# A nanobody against ribosomal protein L30

The binder covers a stretch of beta strands and neighbouring loops on bacterial 50S ribosomal protein L30. All structures and binding outcomes here are computed, and none is measured experimentally.

Target sequence: MTKTTTGKGMGKMVRVTQVRSAIGGTTRQRESLRGLGLRRIGASAIVQDNPANRGLIRRVQHLLAVEE

Starting nanobody: QVQLVESGGGSVQAGGSLRLSCAASGSTSSIVAMGWFRQAPGKEREGVAALNVGSGNTYYANSVKGRFTVSLDNAKNTVYLQMNSLKPEDTALYYCAAFVVGYYTPSSVSFLDYWGQGTQVTVSA

The two are predicted to dock like this:
Amino acid sequence: MTKTTTGKGMGKMVRVTQVRSAIGGTTRQRESLRGLGLRRIGASAIVQDNPANRGLIRRVQHLLAVEE
Amino acid sequence: QVQLVESGGGSVQAGGSLRLSCAASGSTSSIVAMGWFRQAPGKEREGVAALNVGSGNTYYANSVKGRFTVSLDNAKNTVYLQMNSLKPEDTALYYCAAFVVGYYTPSSVSFLDYWGQGTQVTVSA
């Protein structure tokens, strides 16, 4: 079976939704949500799959639902 | 639940400009992002530009950065793609897409994608 990857255009995009509150979280966690464009429970965004965004996602993964 | 109507395509000489429009109707408050994709004959569809409705953040393919601008008029639920300095390799069928959160729980989110019919852009040398 052959894997197919285009890599063209905007590249791979990742869909993230904030599903838990940032209340009681660290400043780093709140800044990571801001970097992803997420401001409250229910907010969703699409982001590029790159090392910077993956780092942000990793820091707040417990607050997110991530769909690839 | 969301309908997308594209317009603004056409033929233009290299170096020219076009502006594509995509009007969204229906349950538009559920849209979290809108974007433009394109497909040339014999090629895979590629993402061109996208905009997150909440944050205003935009993303562009490297091949169009500096030439194309995506923008949103929230009052009209219309996303635009301003295409400047067009090249023959920009020739393609351009699709508008809207990304909607359909259902979510603390552990699961579903996204629904809505697509327009496409508008042809042809750039001659």

Numbering runs sequentially along each chain, with no antibody scheme. Each mutant edits the incumbent, the best binder so far.

## Valine 101 to leucine

Is this mutant predicted to bind more strongly? Yes, and it becomes the incumbent. In CDR3, valine only grazes the target's Ser44, while the longer leucine also brushes Thr17 and Gly42. The binder's Tyr104 gains contact with Thr17 and Val19, so the loop may settle better overall.

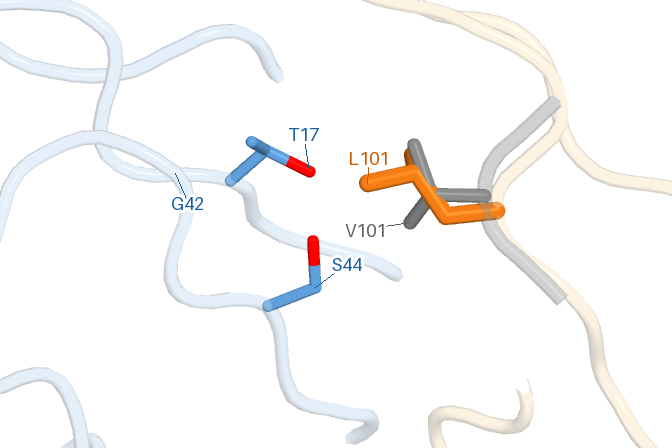
Valine 101 to leucine near Thr17, Gly42 and Ser44, with the old side chain gray, the new one orange and target residues blue. Here and below, any dashes link polar atoms that lie close in one sampled model; some don't hold up in repeat predictions, and the text doesn't count them.

## Phenylalanine 111 to tryptophan

Is it true that predicted binding stays about the same? No, it improves greatly, and the edit is kept. Both CDR3 rings rest against the target's Arg15 and Ser44, but tryptophan trades Glu67 for Ile46. Its broader ring probably covers this hydrophobic side chain while still suiting the arginine.

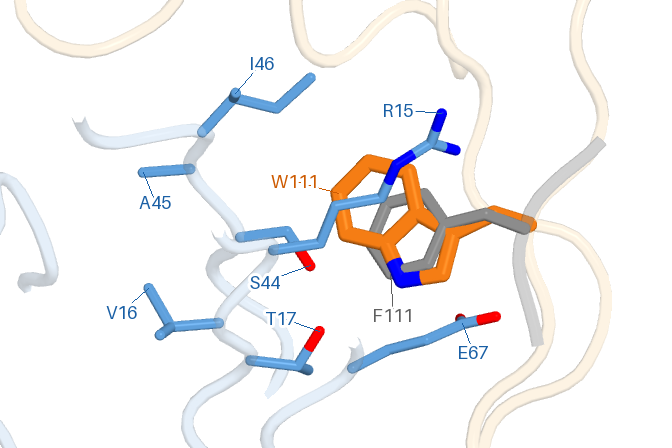
Phenylalanine 111 to tryptophan among target Arg15, Ser44, Ile46 and Glu67.

## Glycine 54 to aspartate, aspartate 113 to serine

Is this pair worth making? Probably not; binding is predicted to fall. In CDR2, Asp54 replaces a backbone hydrogen bond to the target's Arg39 with a salt bridge. In CDR3, Ser113 gives up the salt bridge to Arg15. That loss may outweigh the gain, though neither edit is tested alone.

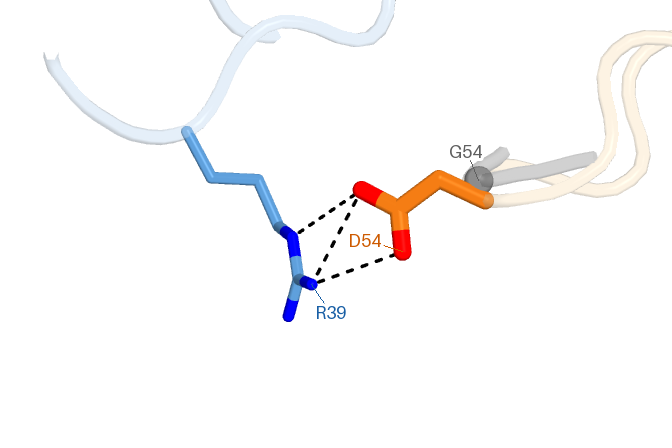
Glycine 54 to aspartate beside target Arg39.

## Asparagine 52 to glutamine, tryptophan 111 to phenylalanine

Which way, if any, does predicted binding move? Sharply downward, with no reliable pose. In the incumbent, CDR2's Asn52 touches the target's Ala45 and hydrogen-bonds to the Ile46 backbone. A longer amide may overshoot, while phenylalanine undoes the earlier improvement.

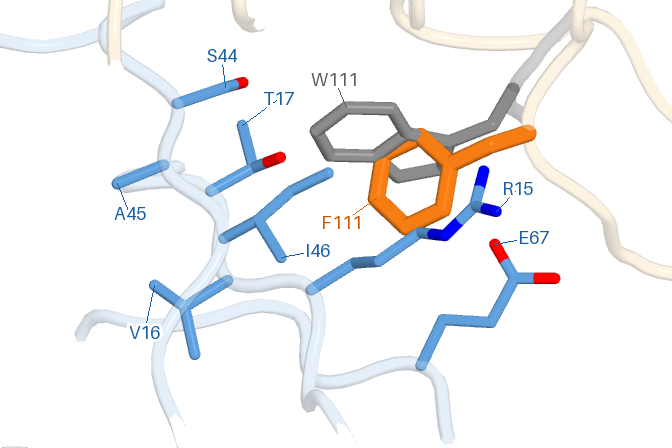
Tryptophan 111 to phenylalanine, overlaid on the earlier pose near target Arg15, Ser44 and Ile46.

## Asparagine 52 to methionine, tryptophan 111 to glutamine

Is stronger binding expected here? No, far weaker, and the binder cannot be placed with confidence. Methionine lacks the amide that bonds to the target's Ile46 backbone, and glutamine has no ring to lay against Arg15. Either loss could be responsible.

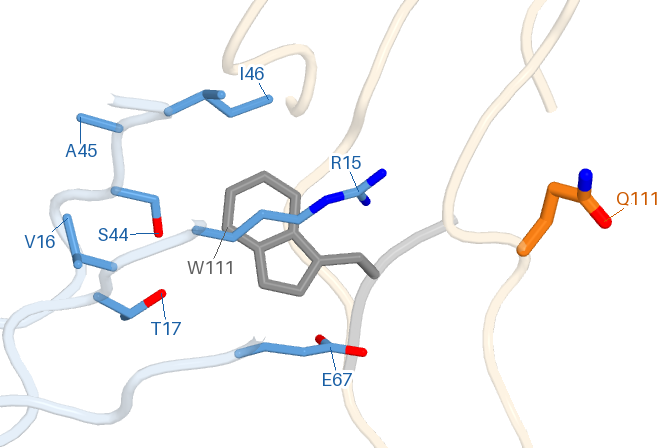
Tryptophan 111 to glutamine, overlaid on the earlier pose near target Arg15, Ser44 and Ile46.

## Glycine 54 to threonine

Is it true that this mutant and the incumbent are predicted to bind about equally? No, the mutant is far worse and lacks a dependable pose. Glycine's backbone hydrogen-bonds to the target's Arg39. Threonine, branched near the backbone, may strain the loop while offering no compensating charge.

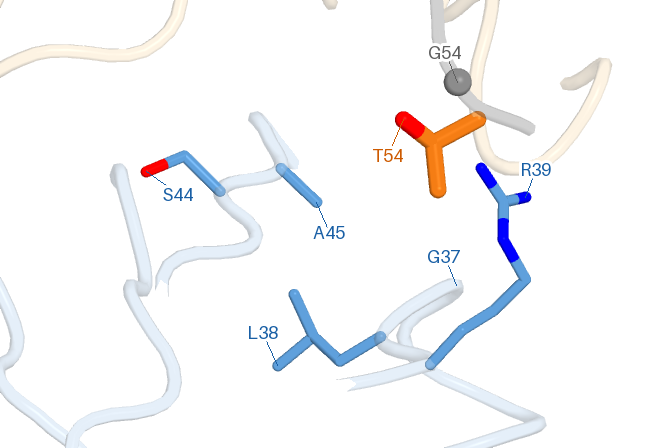
Glycine 54 to threonine near target Gly37, Leu38 and Arg39.

## Valine 32 to leucine, phenylalanine 99 to valine

Are these edits worthwhile? Probably not; predicted binding drops steeply and the pose becomes uncertain. CDR1's Val32 sits against the target's Ser44 and Ala45, and CDR3's Phe99 against Ile46. Removing that ring may leave a hydrophobic gap, but leucine's share cannot be separated.

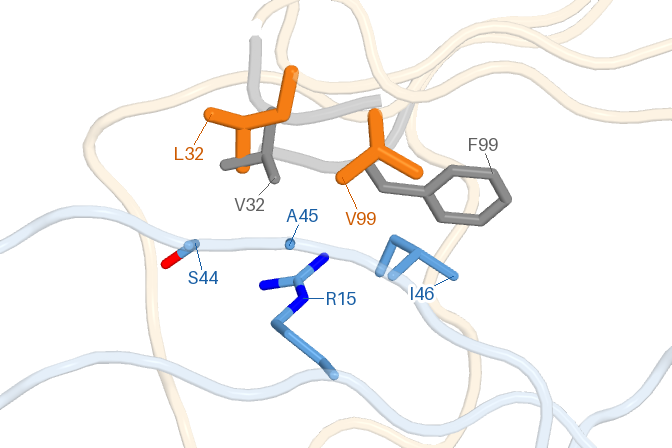
Valine 32 to leucine and phenylalanine 99 to valine near target Ser44, Ala45 and Ile46.

## Valine 32 to tyrosine

In what direction, if any, does this shift predicted binding? It stays about put, and the incumbent stands. Tyrosine keeps the target's Ser44 and Ala45 and adds a hydrogen bond to Arg15. However, the binder's Trp111 loses Ser44 and Ile46 while bonding to Thr17, so gains and losses may cancel.

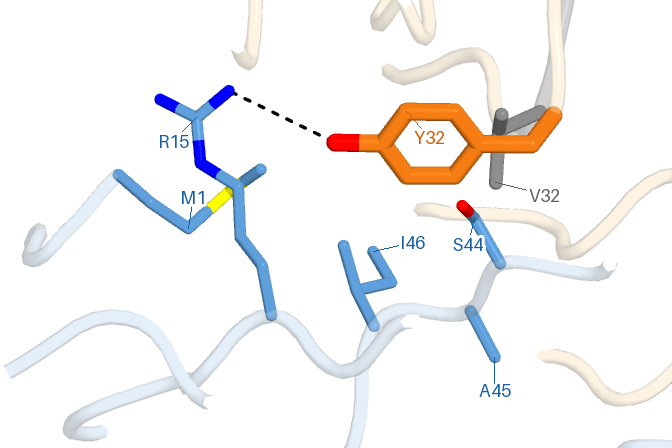
Valine 32 to tyrosine near target Arg15, Ser44 and Ala45.

## Alanine 50 to valine, glycine 102 to serine

Is this mutant predicted to bind more strongly? Yes, and both edits carry forward. In CDR2, alanine touches the target's Met10, while valine also reaches Met13, plausibly filling a hydrophobic space. CDR3 position 102 makes no lasting contact either way, though serine could help indirectly.

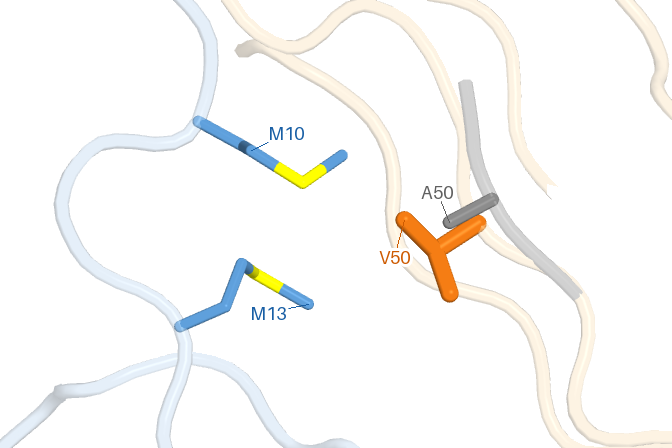
Alanine 50 to valine beside target Met10 and Met13.

## Leucine 101 to proline, tryptophan 111 to phenylalanine

Would it be true to call this a predicted tie? No, the mutant is worse. Proline rests on the target's Ser44 but no longer brushes Thr17 or Gly42, and the binder's Tyr104 also loses Gly42. Phenylalanine retains Arg15, Ser44 and Ile46, yet its smaller ring may cover them less well. Either edit could contribute.

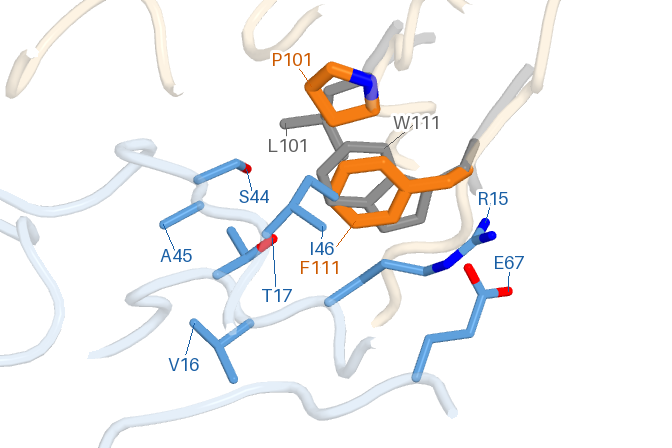
Tryptophan 111 to phenylalanine and leucine 101 to proline near target Arg15, Thr17, Ser44 and Ile46.

## Asparagine 52 to aspartate

Is this edit worth making? Probably not; a large loss of binding is predicted. Aspartate retains a hydrogen bond to the target's Ile46 backbone but loses Ala45. A charge may be costly to bury here, and the failures with glutamine and methionine are consistent with a need for a short, neutral amide.

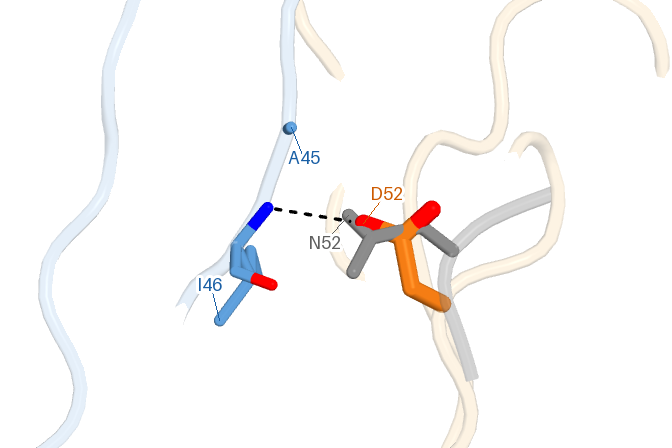
Asparagine 52 to aspartate beside target Ala45 and Ile46.

## Tyrosine 59 to serine

Where does this take predicted binding? A long way down. The CDR2 tyrosine lies across the target's Met13, Val47 and Gln48, whereas serine only hydrogen-bonds to the Gln48 backbone. That bond apparently cannot replace the broad nonpolar contact.

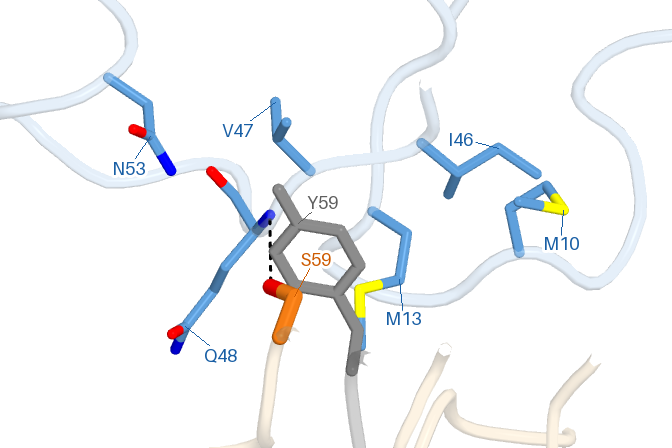
Tyrosine 59 to serine near target Met13, Val47 and Gln48.

## Tyrosine 59 to glycine, leucine 101 to serine

Is this mutant expected to bind more tightly? No, more weakly. Glycine abandons the target's Met13 and Val47, merely skimming Met10 and Gln48, while Ser101 hydrogen-bonds to Ser44. The binder shifts, bringing its framework Phe37 against Met13, which may partly offset the missing tyrosine.

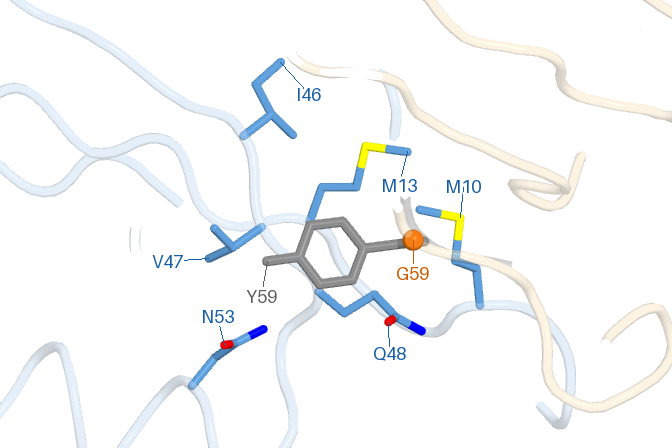
Tyrosine 59 to glycine near target Met10, Met13, Val47 and Gln48.

## Glycine 54 to glutamate, valine 109 to threonine

Is it true that predicted binding is unchanged? No, it improves, and this mutant becomes the incumbent. Where glycine hardly meets the target's Arg39, glutamate lies along it and forms salt bridges with Arg39 and Arg40. In CDR3, Thr109 exchanges contact with Thr17 and Ala65 for a hydrogen bond to Glu67. Both suit their charged neighbours, so neither gets sole credit.

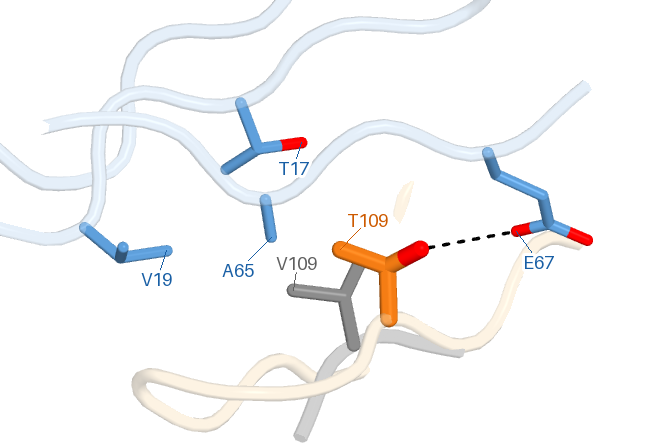
Valine 109 to threonine near target Thr17, Ala65 and Glu67.

## Glutamate 54 to glycine, threonine 109 to proline

Is this pair worth adopting? Probably not; weaker binding is predicted. Glycine forfeits the salt bridges to the target's Arg39 and Arg40. Proline regains Thr17 and Ala65 but cannot hydrogen-bond to Glu67. The polar contacts seem more valuable, at least together.

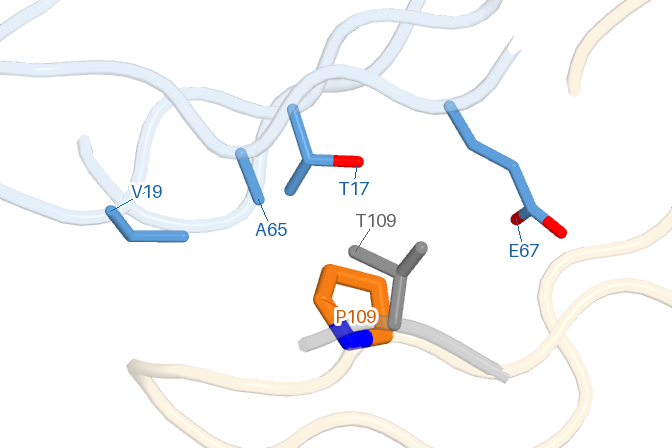
Threonine 109 to proline near target Thr17, Ala65 and Glu67.

## Valine 50 to methionine, tyrosine 59 to methionine

Which way, if any, does predicted binding go? It holds about level, and the incumbent stays. Met50 keeps the target's Met10 and Met13 and adds Ile46. Met59 keeps Val47 and Gln48 and adds Met13 and Ile46. Nonpolar bulk may thus substitute for the ring, at least in this pairing.

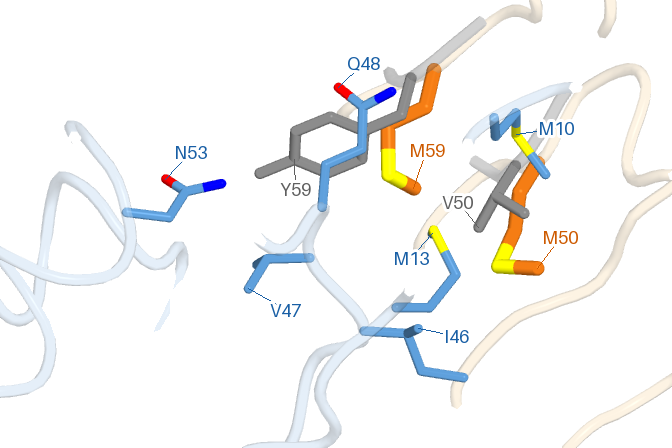
Tyrosine 59 to methionine and valine 50 to methionine near target Met10, Met13, Ile46 and Val47.

## What does this target want from a binder?

The best design carries Val50, Glu54, Leu101, Ser102, Thr109 and Trp111. It is predicted to bind far better than the start, with a confidently modelled interface.

Final nanobody: QVQLVESGGGSVQAGGSLRLSCAASGSTSSIVAMGWFRQAPGKEREGVAVLNVESGNTYYANSVKGRFTVSLDNAKNTVYLQMNSLKPEDTALYYCAAFVLSYYTPSSTSWLDYWGQGTQVTVSA

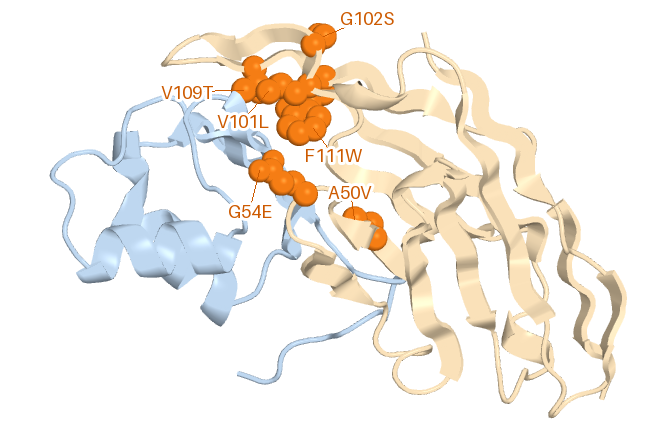
The final complex, target pale blue and binder pale orange, with side chains that differ from the start as orange spheres.

The predictions favor tryptophan at binder position 111 against the target's Arg15, Ser44 and Ile46, leucine over valine at 101, and asparagine at 52 beside the Ile46 backbone. They favor nonpolar bulk at 50 and 59, over the target's Met10, Met13 and Val47.

Paired edits give more tentative support to glutamate at binder position 54 facing the target's Arg39 and Arg40, threonine at 109 facing Glu67, and keeping Phe99 against Ile46 and Asp113 against Arg15.

The predictions argue against aspartate at 52, threonine at 54, tiny side chains at 59 and a smaller ring at 111. A new hydrogen bond or salt bridge is no guarantee of improvement when it comes at the cost of existing contacts.